# Designing an antibody against an ISAzo13 family transposase

The target is an ISAzo13 family transposase from Cyanophyceae, possibly a single domain of it: MAKKVPIEVNADLKLLYRQTSEKLRGCDQRQFMAQLVQQWGRGGYTFAEKELGWNRRTIRKGMMGLTHGLSIADGF

The starting antibody Fv, numbered sequentially along each chain: VH: EVQLVESGGGLVQPGGSLRLSCATSGYTIGDFSSHWMRQAPGKGLEWVAGITEGATSTSYADSVKGRFTISVDKSKNTLYLQMNSLRAEDTAVYYCARAPSKDSDDPDDDSMVWGQGTLVTVSS VL: DIQMTQSPSSLSASVGDRVTITCRASQDIQDFLNWYQQKPGKAPKLLIYYAEILESGVPSRFSGSGSGTDYTLTISSLQPEDFATYYCQQFWTVPFTFGAGTKVEIK

Here is the predicted structure of the unmutated complex.
């Protein structure tokens, strides 16, 4: 069952996510961003862009890597 | 310029076989997942089969499992669909498609690209 | 499998009208949604990908919106060349699935 989950991230967590993201590179960085956005669900892309300064395209690339591997592996 | 061109369609009797080809250019086929879709006359669109980047895994719609085989020849940059035990309900225009890349930094790799289609008619 | 429920199945509108087509997924597809235009005898033409991004060469009167399970294609001012059938498609997971289509007719 897909339910809306409110995004509740305080200032300390925002800083942690930004700092963690900045220490990662390439695929690992994209997957970290995507995993958070996936957990947040609806509104996660917009929150990441507006509150964390993350690029929506980068998040989608990470999401594609996580999702196609997981979802396509289920069907492949 | 990215292009996909299907060929190999035609008229075939029920129980027969056909092999469709999808010649691709403007990209490296193994860097993307590749898919076949189809559209029966006057009907909507249906996904048929897919093959992952690097051709590591395949998947099929339930309606074609055991009868169709998707494959890639990387040296020819060509996608194939081997269709066996054809039925009247397999009659459709078949399209190949390149799915968006999961790893590319090139914005042109973010969209799904389709061929123009090849007609398969399964009839007595 | 993810079912895509598209509505309406058909509509008639005048040139200049605002047209809205909706697509509902049976589960969250994370904006992994394409919109296509198809004219008779032609392959589907990609209009919008990732729910909101306009494909190169597509007129700006087309736009996409929505998230989660509910998505919308809008034509802000319908033109005579927009007479076509429109499809949504999720690409979150295989099998990729399509809406049943919306036939747009010009009055």
């Amino acid at each position: 069952m897909a339910k809306k989950v409110p995004i509740e991230v305080n200032a300390d967590l925002k800083l942690l996510y930004r700092q963690t993201s900045e220490k990662l590179r390439g695929c690992d960085q994209r997957q970290f961003m995507a995993q958070l956005v996936q957990q947040w669900g609806r509104g996660g892309y917009t929150f990441a862009e507006k509150e964390l300064g993350w690029n929506r395209r980068t998040i989608r690339k990470g999401m594609m890597g996580l999702t196609h591997g997981l979802s396509i592996a289920d069907g492949f | 310029e990215v292009q996909l061109v299907e060929s190999g369609g035609g008229l075939v009797q029920p129980g027969g076989s056909l092999r469709l080809s999808c010649a691709t250019s403007g990209y490296t086929i193994g860097d993307f997942s590749s898919h076949w879709m189809r559209q029966a006359p006057g009907k909507g669109l249906e996904w048929v089969a897919g093959i992952t980047e690097g051709a590591t895994s395949t998947s099929y719609a339930d309606s074609v499992k055991g009868r169709f085989t998707i494959s890639v020849d990387k040296s020819k940059n060509t996608l194939y669909l081997q269709m066996n035990s054809l039925r009247a309900e397999d009659t459709a225009v078949y399209y190949c498609a390149r799915a968006p890349s999961k790893d590319s930094d090139d914005p042109d790799d973010d969209s799904m690209v389709w061929g123009q289609g090849t007609l398969v008619t399964v009839s007595s | 499998d993810i079912q895509m429920t598209q509505s309406p199945s058909s509509l008639s509108a005048s040139v200049g009208d605002r047209v809205t087509i909706t697509c509902r997924a049976s589960q969250d597809i994370q904006d992994f949604l394409n919109w296509y235009q198809q004219k008779p005898g032609k392959a589907p033409k990609l209009l919008i990908y990732y729910a909101e991004i306009l494909e190169s060469g597509v007129p700006s009167r087309f736009s996409g919106s929505g998230s989660g399970t509910d998505y919308t294609l809008t034509i802000s001012s319908l033109q005579p060349e927009d007479f076509a059938t429109y499809y949504c498609q999720q690409f979150w997971t295989v099998p990729f699935t399509f809406g049943a289509g919306t036939k747009v007719e010009i009055k």

All structures and binding effects here are computed, and none is measured experimentally.

## 1. What do light-chain tyrosine in place of Gln30 and leucine in place of Phe32 do?

Prediction: The pair is strongly favored by the calculation and gives the new parent sequence.

Light-chain Gln30, in CDR-L1, only grazes the target. Tyrosine settles against target Gln38 and Met63 and makes a backbone hydrogen bond to target Tyr45, while light-chain Leu32 keeps the phenylalanine's hold on target Met63 and Met64. The broad tyrosine ring plausibly covers surface that glutamine leaves open. However, the pose also shifts, adding packing against target Tyr45, Arg60 and Met64, so neither substitution can take sole credit.

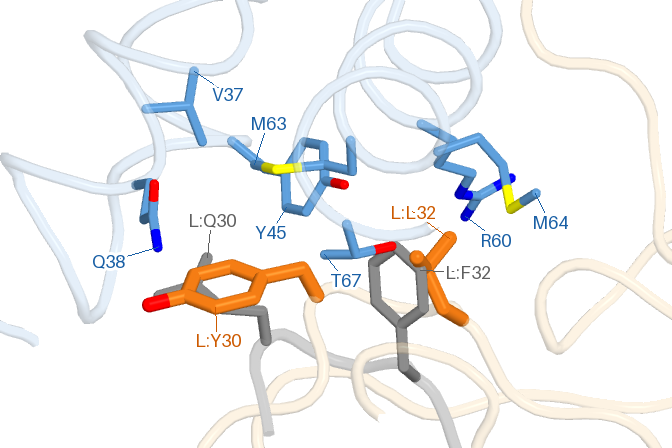
Light-chain Tyr30 and Leu32 near target Gln38, Tyr45, Met63 and Met64, with old side chains gray, new ones orange and target residues blue. Only one of the repeated predictions is pictured each time, with dashes for its possible hydrogen bonds; the discussion ignores those that don't recur across predictions.

## 2. What about light-chain glutamate in place of Asp31 and aspartate in place of Glu52?

Prediction: This variant outperforms the parent sequence in silico, and both substitutions carry forward.

The charges stay the same while their reach changes. Like the aspartate before it, light-chain Glu31 lies against target Tyr45 and Arg60 and forms salt bridges with Arg56 and Arg60. The shorter light-chain Asp52 keeps its bridge to target Arg60 but gives up Arg57. The benefit may come from the accompanying shift in pose, in which light-chain Leu32 meets target Arg60 and light-chain Tyr50 gains contacts with Arg57 and Arg60.

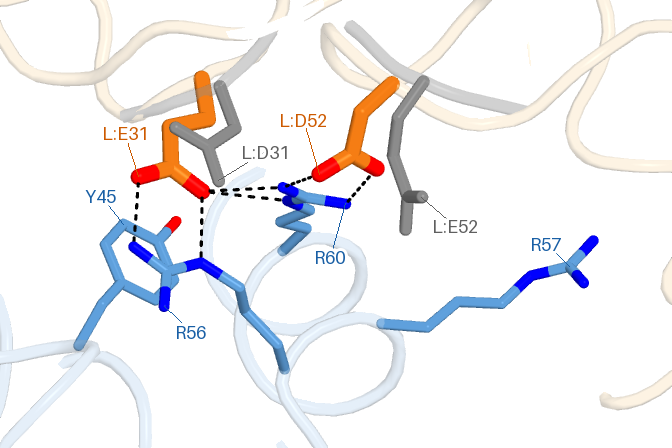
Light-chain Glu31 and Asp52 with target Tyr45, Arg56, Arg57 and Arg60.

## 3. How do heavy-chain serine in place of Thr52 and glutamate in place of Asp106 fare with light-chain arginine in place of Glu31?

Prediction: The combination is expected to reduce affinity sharply, so the parent sequence stays.

No reliable pose emerges, leaving only the old contacts to reason from. Both heavy-chain residues sit at the fringe of the interface, whereas light-chain Glu31 pairs with target Arg56 and Arg60. Placing a positive charge beside those arginines is the likeliest problem.

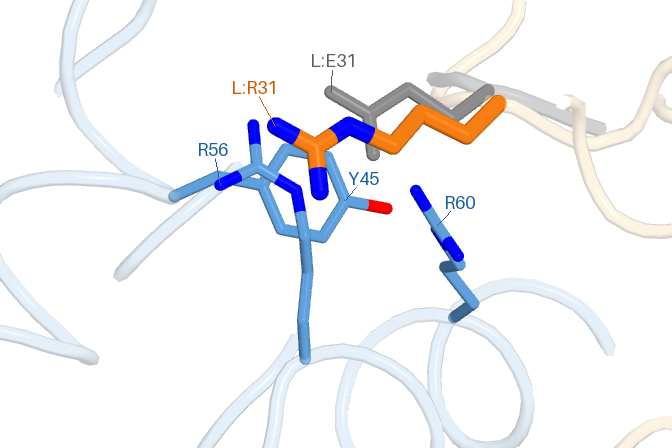
Light-chain Arg31, laid onto the parent's pose, with target Tyr45, Arg56 and Arg60.

## 4. What happens with heavy-chain asparagine in place of Asp105 and light-chain isoleucine in place of Tyr30?

Prediction: The calculation strongly disfavors the pair, and it is dropped.

In CDR-H3, the salt bridge from heavy-chain Asp105 to target Arg30 becomes a hydrogen bond from a neutral amide. Light-chain Ile30 retains the contacts with target Tyr45 and Met63 but no longer covers Gln38. Either the missing charge or the missing ring could be responsible.

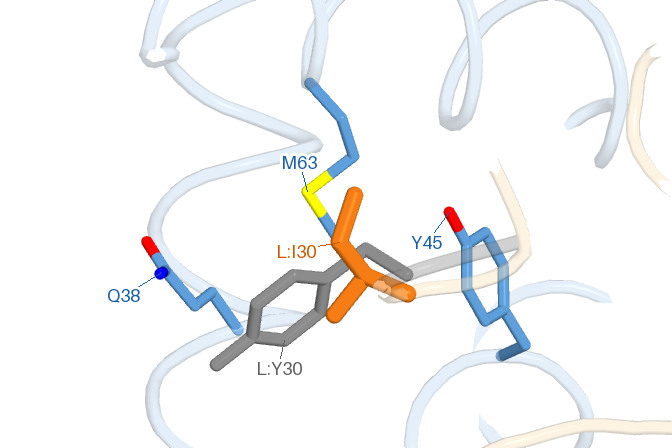
Light-chain Ile30 with target Gln38, Tyr45 and Met63.

## 5. What comes of heavy-chain serine in place of Thr52 and aspartate in place of Pro100, plus light-chain methionine in place of Phe91?

Prediction: These substitutions are expected to enhance affinity, and all enter the parent sequence.

The new contacts cluster on the target loop from His68 to Leu70. Heavy-chain Ser52 nestles against target Gly69 and Leu70, where threonine only brushes Leu70. Heavy-chain Asp100 rests on target Met64 and hydrogen-bonds to His68, which a proline side chain cannot do. Light-chain Met91 leaves target Met64 for His68, adding a backbone hydrogen bond there.

Smaller or more flexible side chains may let this loop fit closely, although their separate contributions are unknown. Serine's presence here also suggests that it is not the main problem in trial 3.

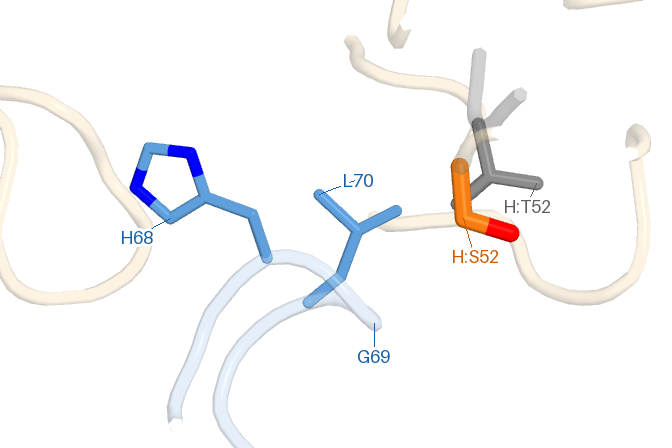
Heavy-chain Ser52 beside target His68, Gly69 and Leu70.

## 6. What is the effect of heavy-chain tyrosine in place of Asp110 and light-chain leucine in place of Tyr49?

Prediction: The variant underperforms in silico and is set aside.

Heavy-chain Asp110 forms salt bridges with target Arg57 and Lys61. Tyrosine lies against that lysine and hydrogen-bonds to the arginine's backbone, but offers no charge. In the framework, light-chain Leu49 lacks the hydroxyl of Tyr49 and loses its hydrogen bond to target Arg57. Heavy-chain Asp100 picks up a bridge to target Lys61, apparently too little to compensate.

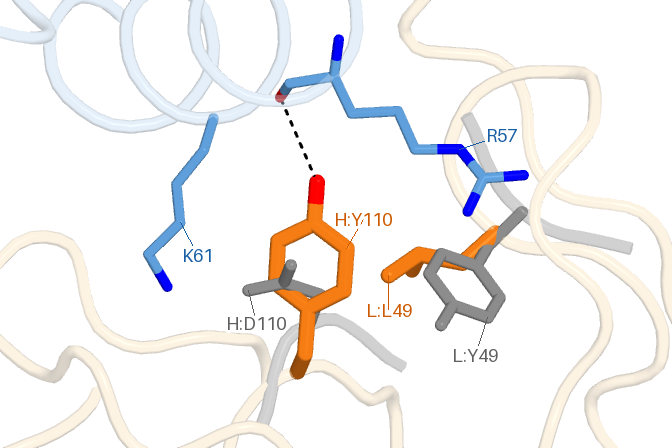
Heavy-chain Tyr110 and light-chain Leu49 with target Arg57 and Lys61.

## 7. How does the design respond to light-chain arginine in place of Tyr50 and tyrosine in place of Phe96?

Prediction: Computed binding is far poorer, and the parent sequence stands.

The variant cannot be placed on the target with confidence. In the parent, light-chain Tyr50 lies among target Arg57, Arg60 and Lys61, where another positive charge would probably be repelled. Light-chain Phe96 contacts target His68 and Leu70, and the effect of adding a hydroxyl there cannot be separated out.

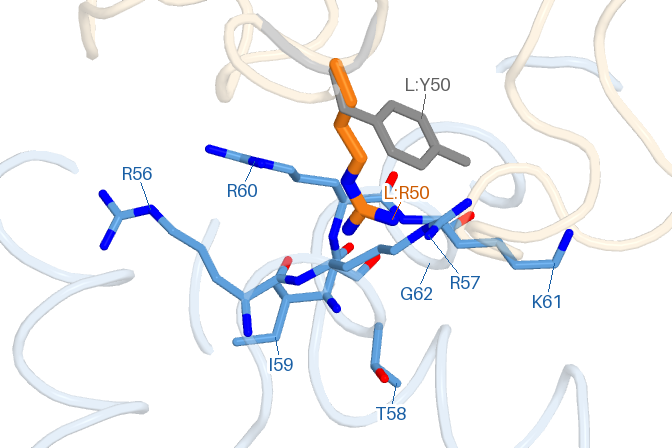
Light-chain Arg50, overlaid on the parent's pose, near target Arg56, Arg57, Arg60 and Lys61.

## 8. What follows from heavy-chain isoleucine in place of Ser52, with light-chain glutamate in place of Asp52 and tyrosine in place of Trp92?

Prediction: A large drop in affinity is expected, and none of these is kept.

Heavy-chain Ile52 meets target His68 instead of Gly69 and Leu70. Light-chain Glu52 still bridges to target Arg60, but light-chain Tyr50 loses its backbone hydrogen bond to that residue. In CDR-L3, light-chain Trp92 spans target Gln38, Met63, Leu66 and Thr67. The smaller tyrosine loses Leu66 and trades packing on Gln38 for a hydrogen bond. Reduced coverage here and added bulk by the target loop may both contribute.

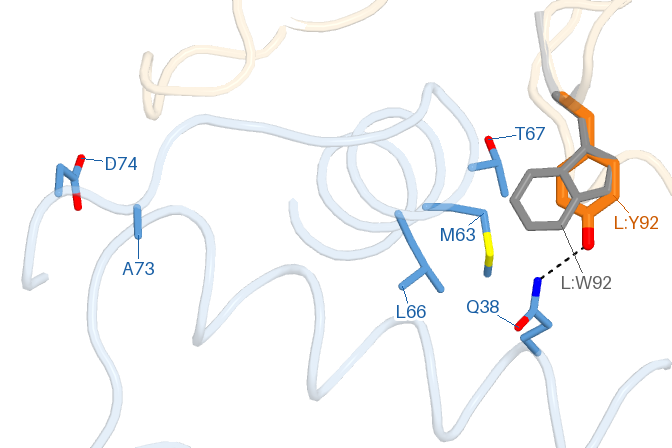
Light-chain Tyr92 with target Gln38, Met63, Leu66 and Thr67.

## 9. Where do light-chain valine in place of Glu31 and phenylalanine in place of Tyr50 lead?

Prediction: The pair underperforms by a wide margin in silico and is discarded.

Light-chain Val31 still touches target Tyr45 and Arg60, but cannot form the salt bridges to Arg56 and Arg60. Light-chain Phe50 keeps target Arg60 and gains Met64 while losing Arg57 and Lys61. Both substitutions remove polar groups from beside a strongly basic surface, which likely explains the result.

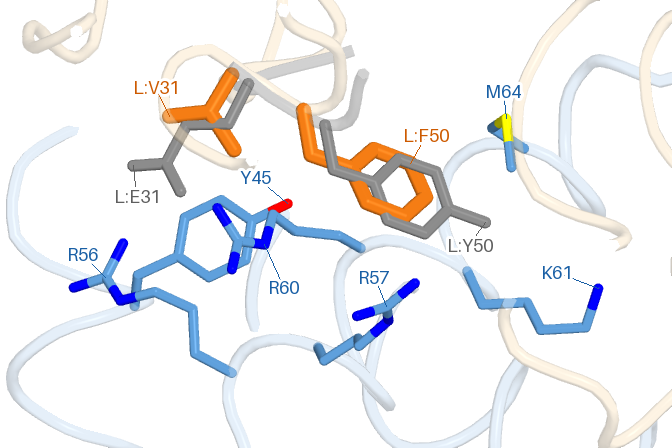
Light-chain Val31 and Phe50 with target Tyr45, Arg56, Arg57, Arg60, Lys61 and Met64.

## 10. What about heavy-chain leucine in place of Gly50 and tryptophan in place of Ser52, with light-chain aspartate in place of Thr93?

Prediction: This set is disfavored by the calculation, leaving the parent sequence unchanged.

Heavy-chain Gly50 skims target Leu70, and leucine finds no lasting contact. Heavy-chain Trp52 lands on target Thr67 and His68 rather than Gly69 and Leu70. Light-chain Asp93 loses the threonine's contact with target Thr67. Target His68 gains heavy-chain partners but loses its hydrogen bond with light-chain Met91 and its packing with light-chain Phe96. Extra bulk in CDR-H2 may be disturbing the loop's fit.

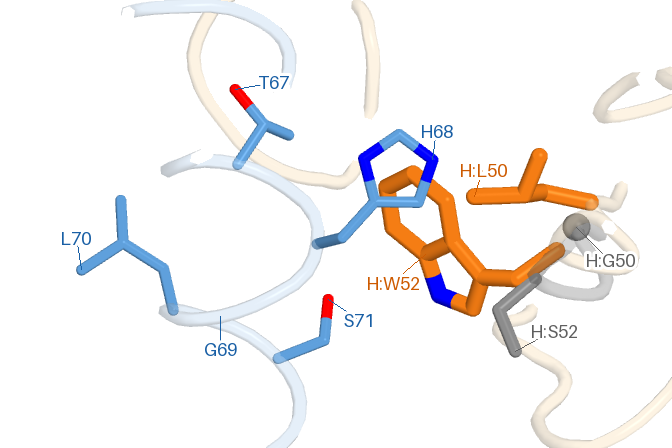
Heavy-chain Leu50 and Trp52 beside the target stretch from Thr67 to Ser71.

## 11. What changes with heavy-chain valine in place of Lys102 and light-chain aspartate in place of Tyr49?

Prediction: Affinity is expected to fall, so neither substitution carries forward.

Heavy-chain Val102 preserves the backbone hydrogen bond to target Arg30 and adds contact with Gly65. The losses center on target Arg57, which parts from light-chain positions 49 and 50 and from heavy-chain Pro107 and Asp110. An acid might seem a natural partner for arginine, but light-chain Asp49 appears too short to reach it. Together with trial 6, this suggests that both the length and the hydroxyl of light-chain Tyr49 are useful.

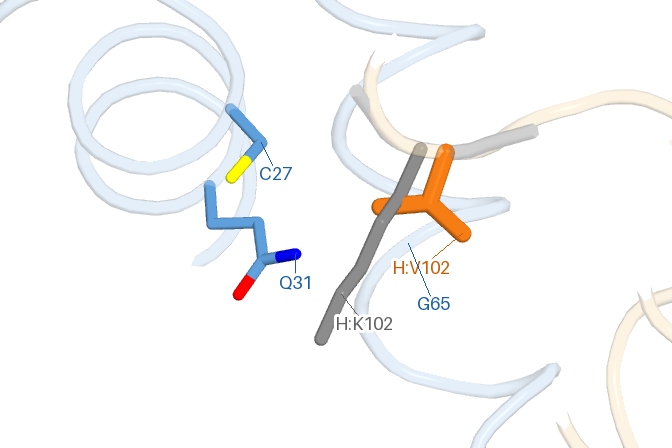
Heavy-chain Val102 with target Cys27, Gln31 and Gly65.

## 12. How do heavy-chain glutamine in place of Asp100 and light-chain phenylalanine in place of Glu31 perform?

Prediction: They are heavily disfavored by the calculation and are not retained.

Heavy-chain Gln100 stays against target Met64 but loses the hydrogen bond to His68. Light-chain Phe31 lies against target Tyr45 and Arg60 without the glutamate's salt bridges. With packing preserved at both sites, the lost polar interactions are the likely cause.

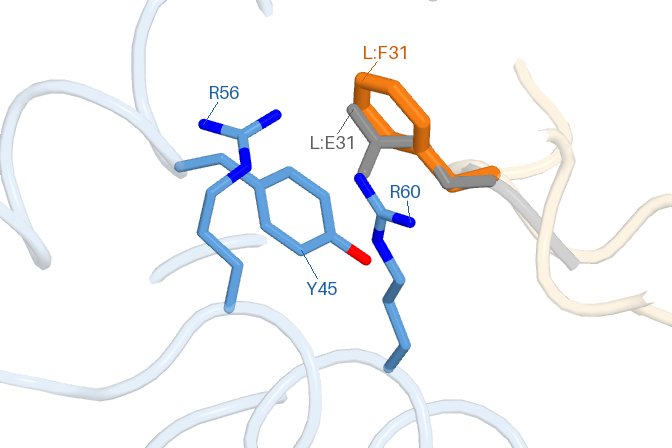
Light-chain Phe31 with target Tyr45, Arg56 and Arg60.

## 13. What do heavy-chain leucine in place of Ser52 and light-chain tryptophan in place of Ile53 bring?

Prediction: The parent sequence outperforms this variant in silico and remains in place.

Like isoleucine and tryptophan before it, heavy-chain Leu52 contacts target His68 and lets go of Gly69 and Leu70. Light-chain Trp53 rests on target Arg57 as isoleucine does, but the hydrogen bond from light-chain Tyr49 to that arginine disappears. Crowding at either site is plausible.

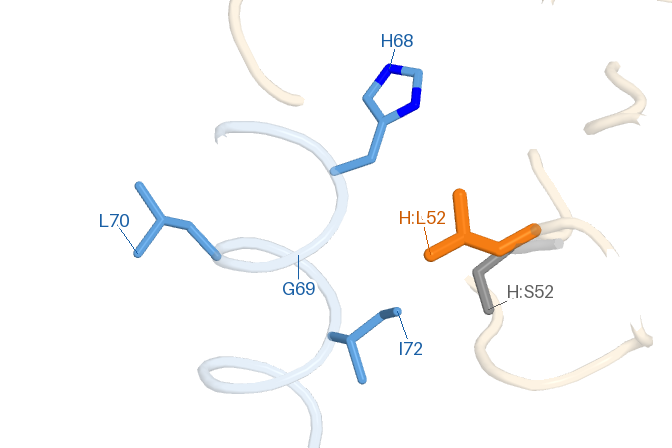
Heavy-chain Leu52 with target His68, Gly69, Leu70 and Ile72.

## 14. What results from heavy-chain arginine in place of Ser57 and light-chain leucine in place of Phe96?

Prediction: Computed binding is about the same, and the parent sequence is retained.

Heavy-chain position 57 stays peripheral, with serine grazing target Gly69 and Leu70 and arginine grazing Leu70 and Ser71. Light-chain Leu96 gives up the ring's contacts with target His68 and Leu70, while light-chain Tyr50 and Met91 gain contact with target Met64. These changes may offset each other.

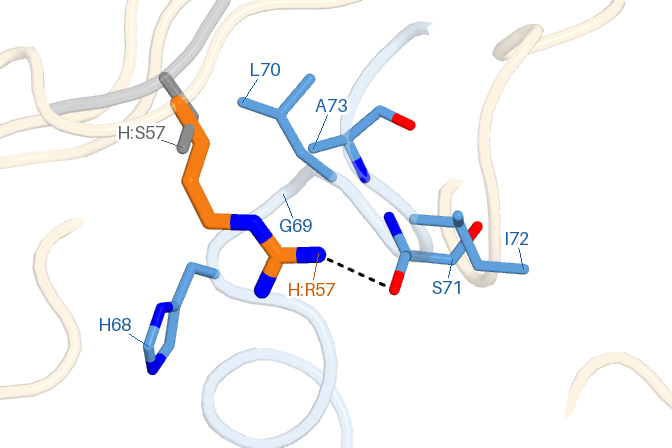
Heavy-chain Arg57 beside the target stretch from His68 to Ala73.

## 15. What happens with heavy-chain methionine in place of His35 and light-chain threonine in place of Glu31?

Prediction: The pair is expected to reduce affinity substantially and is left out.

Heavy-chain His35, in CDR-H1, has only a glancing contact with target Leu70, and methionine makes no stable one. Light-chain Thr31 hydrogen-bonds to target Arg60 but loses the salt bridges and the packing against Tyr45 and Arg60. Every variant lacking an acid at this position fares much worse in the calculation, which points to the charge, although each also carries another substitution.

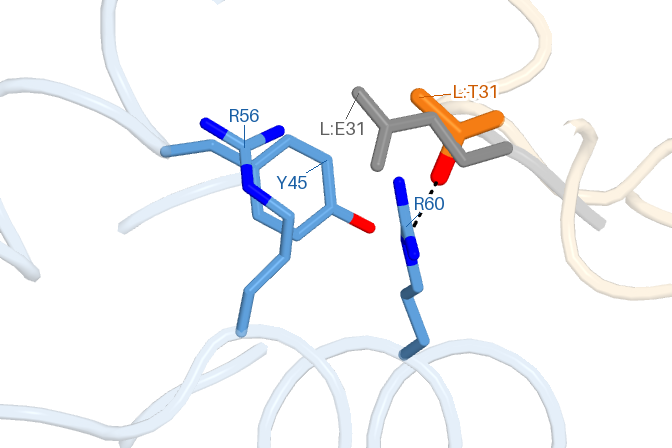
Light-chain Thr31 with target Tyr45, Arg56 and Arg60.

## What this target wants from a binder

The best design comes from trial 5 and is predicted to bind far better than the start, with a confidently modelled interface. It carries heavy-chain Ser52 and Asp100, and light-chain Tyr30, Glu31, Leu32, Asp52 and Met91.

Its sequence is: VH: EVQLVESGGGLVQPGGSLRLSCATSGYTIGDFSSHWMRQAPGKGLEWVAGISEGATSTSYADSVKGRFTISVDKSKNTLYLQMNSLRAEDTAVYYCARADSKDSDDPDDDSMVWGQGTLVTVSS VL: DIQMTQSPSSLSASVGDRVTITCRASQDIYELLNWYQQKPGKAPKLLIYYADILESGVPSRFSGSGSGTDYTLTISSLQPEDFATYYCQQMWTVPFTFGAGTKVEIK

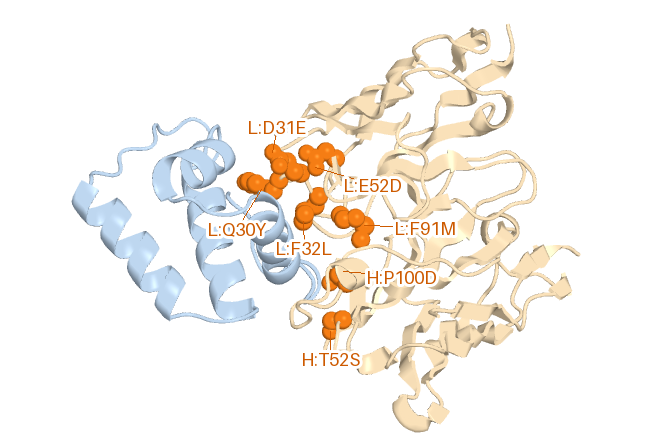
The final complex, with the target pale blue, the binder pale orange and side chains that differ from the start shown as orange spheres.

Because the substitutions come in groups, the preferences at single positions are inferences. Most consistently, the predictions favor acids facing the target's basic residues. Light-chain Glu31 pairs with target Arg56 and Arg60, light-chain Asp52 with Arg60, heavy-chain Asp110 with Arg57 and Lys61, and heavy-chain Asp105 with Arg30. Light-chain Tyr49 and Tyr50 complete this region with rings that carry a hydroxyl.

On the surface formed by target Gln38 and Met63 through Thr67, the predictions favor broad aromatics at light-chain Tyr30 and Trp92, with light-chain Leu32 against the methionines. At the target loop from His68 to Leu70, they favor small heavy-chain Ser52, hydrogen-bonding heavy-chain Asp100 and flexible light-chain Met91.

The calculations argue against neutralizing the interface acids, putting arginine at light-chain position 31 or 50, replacing light-chain Tyr49 with a shorter side chain, and adding bulk at heavy-chain position 52.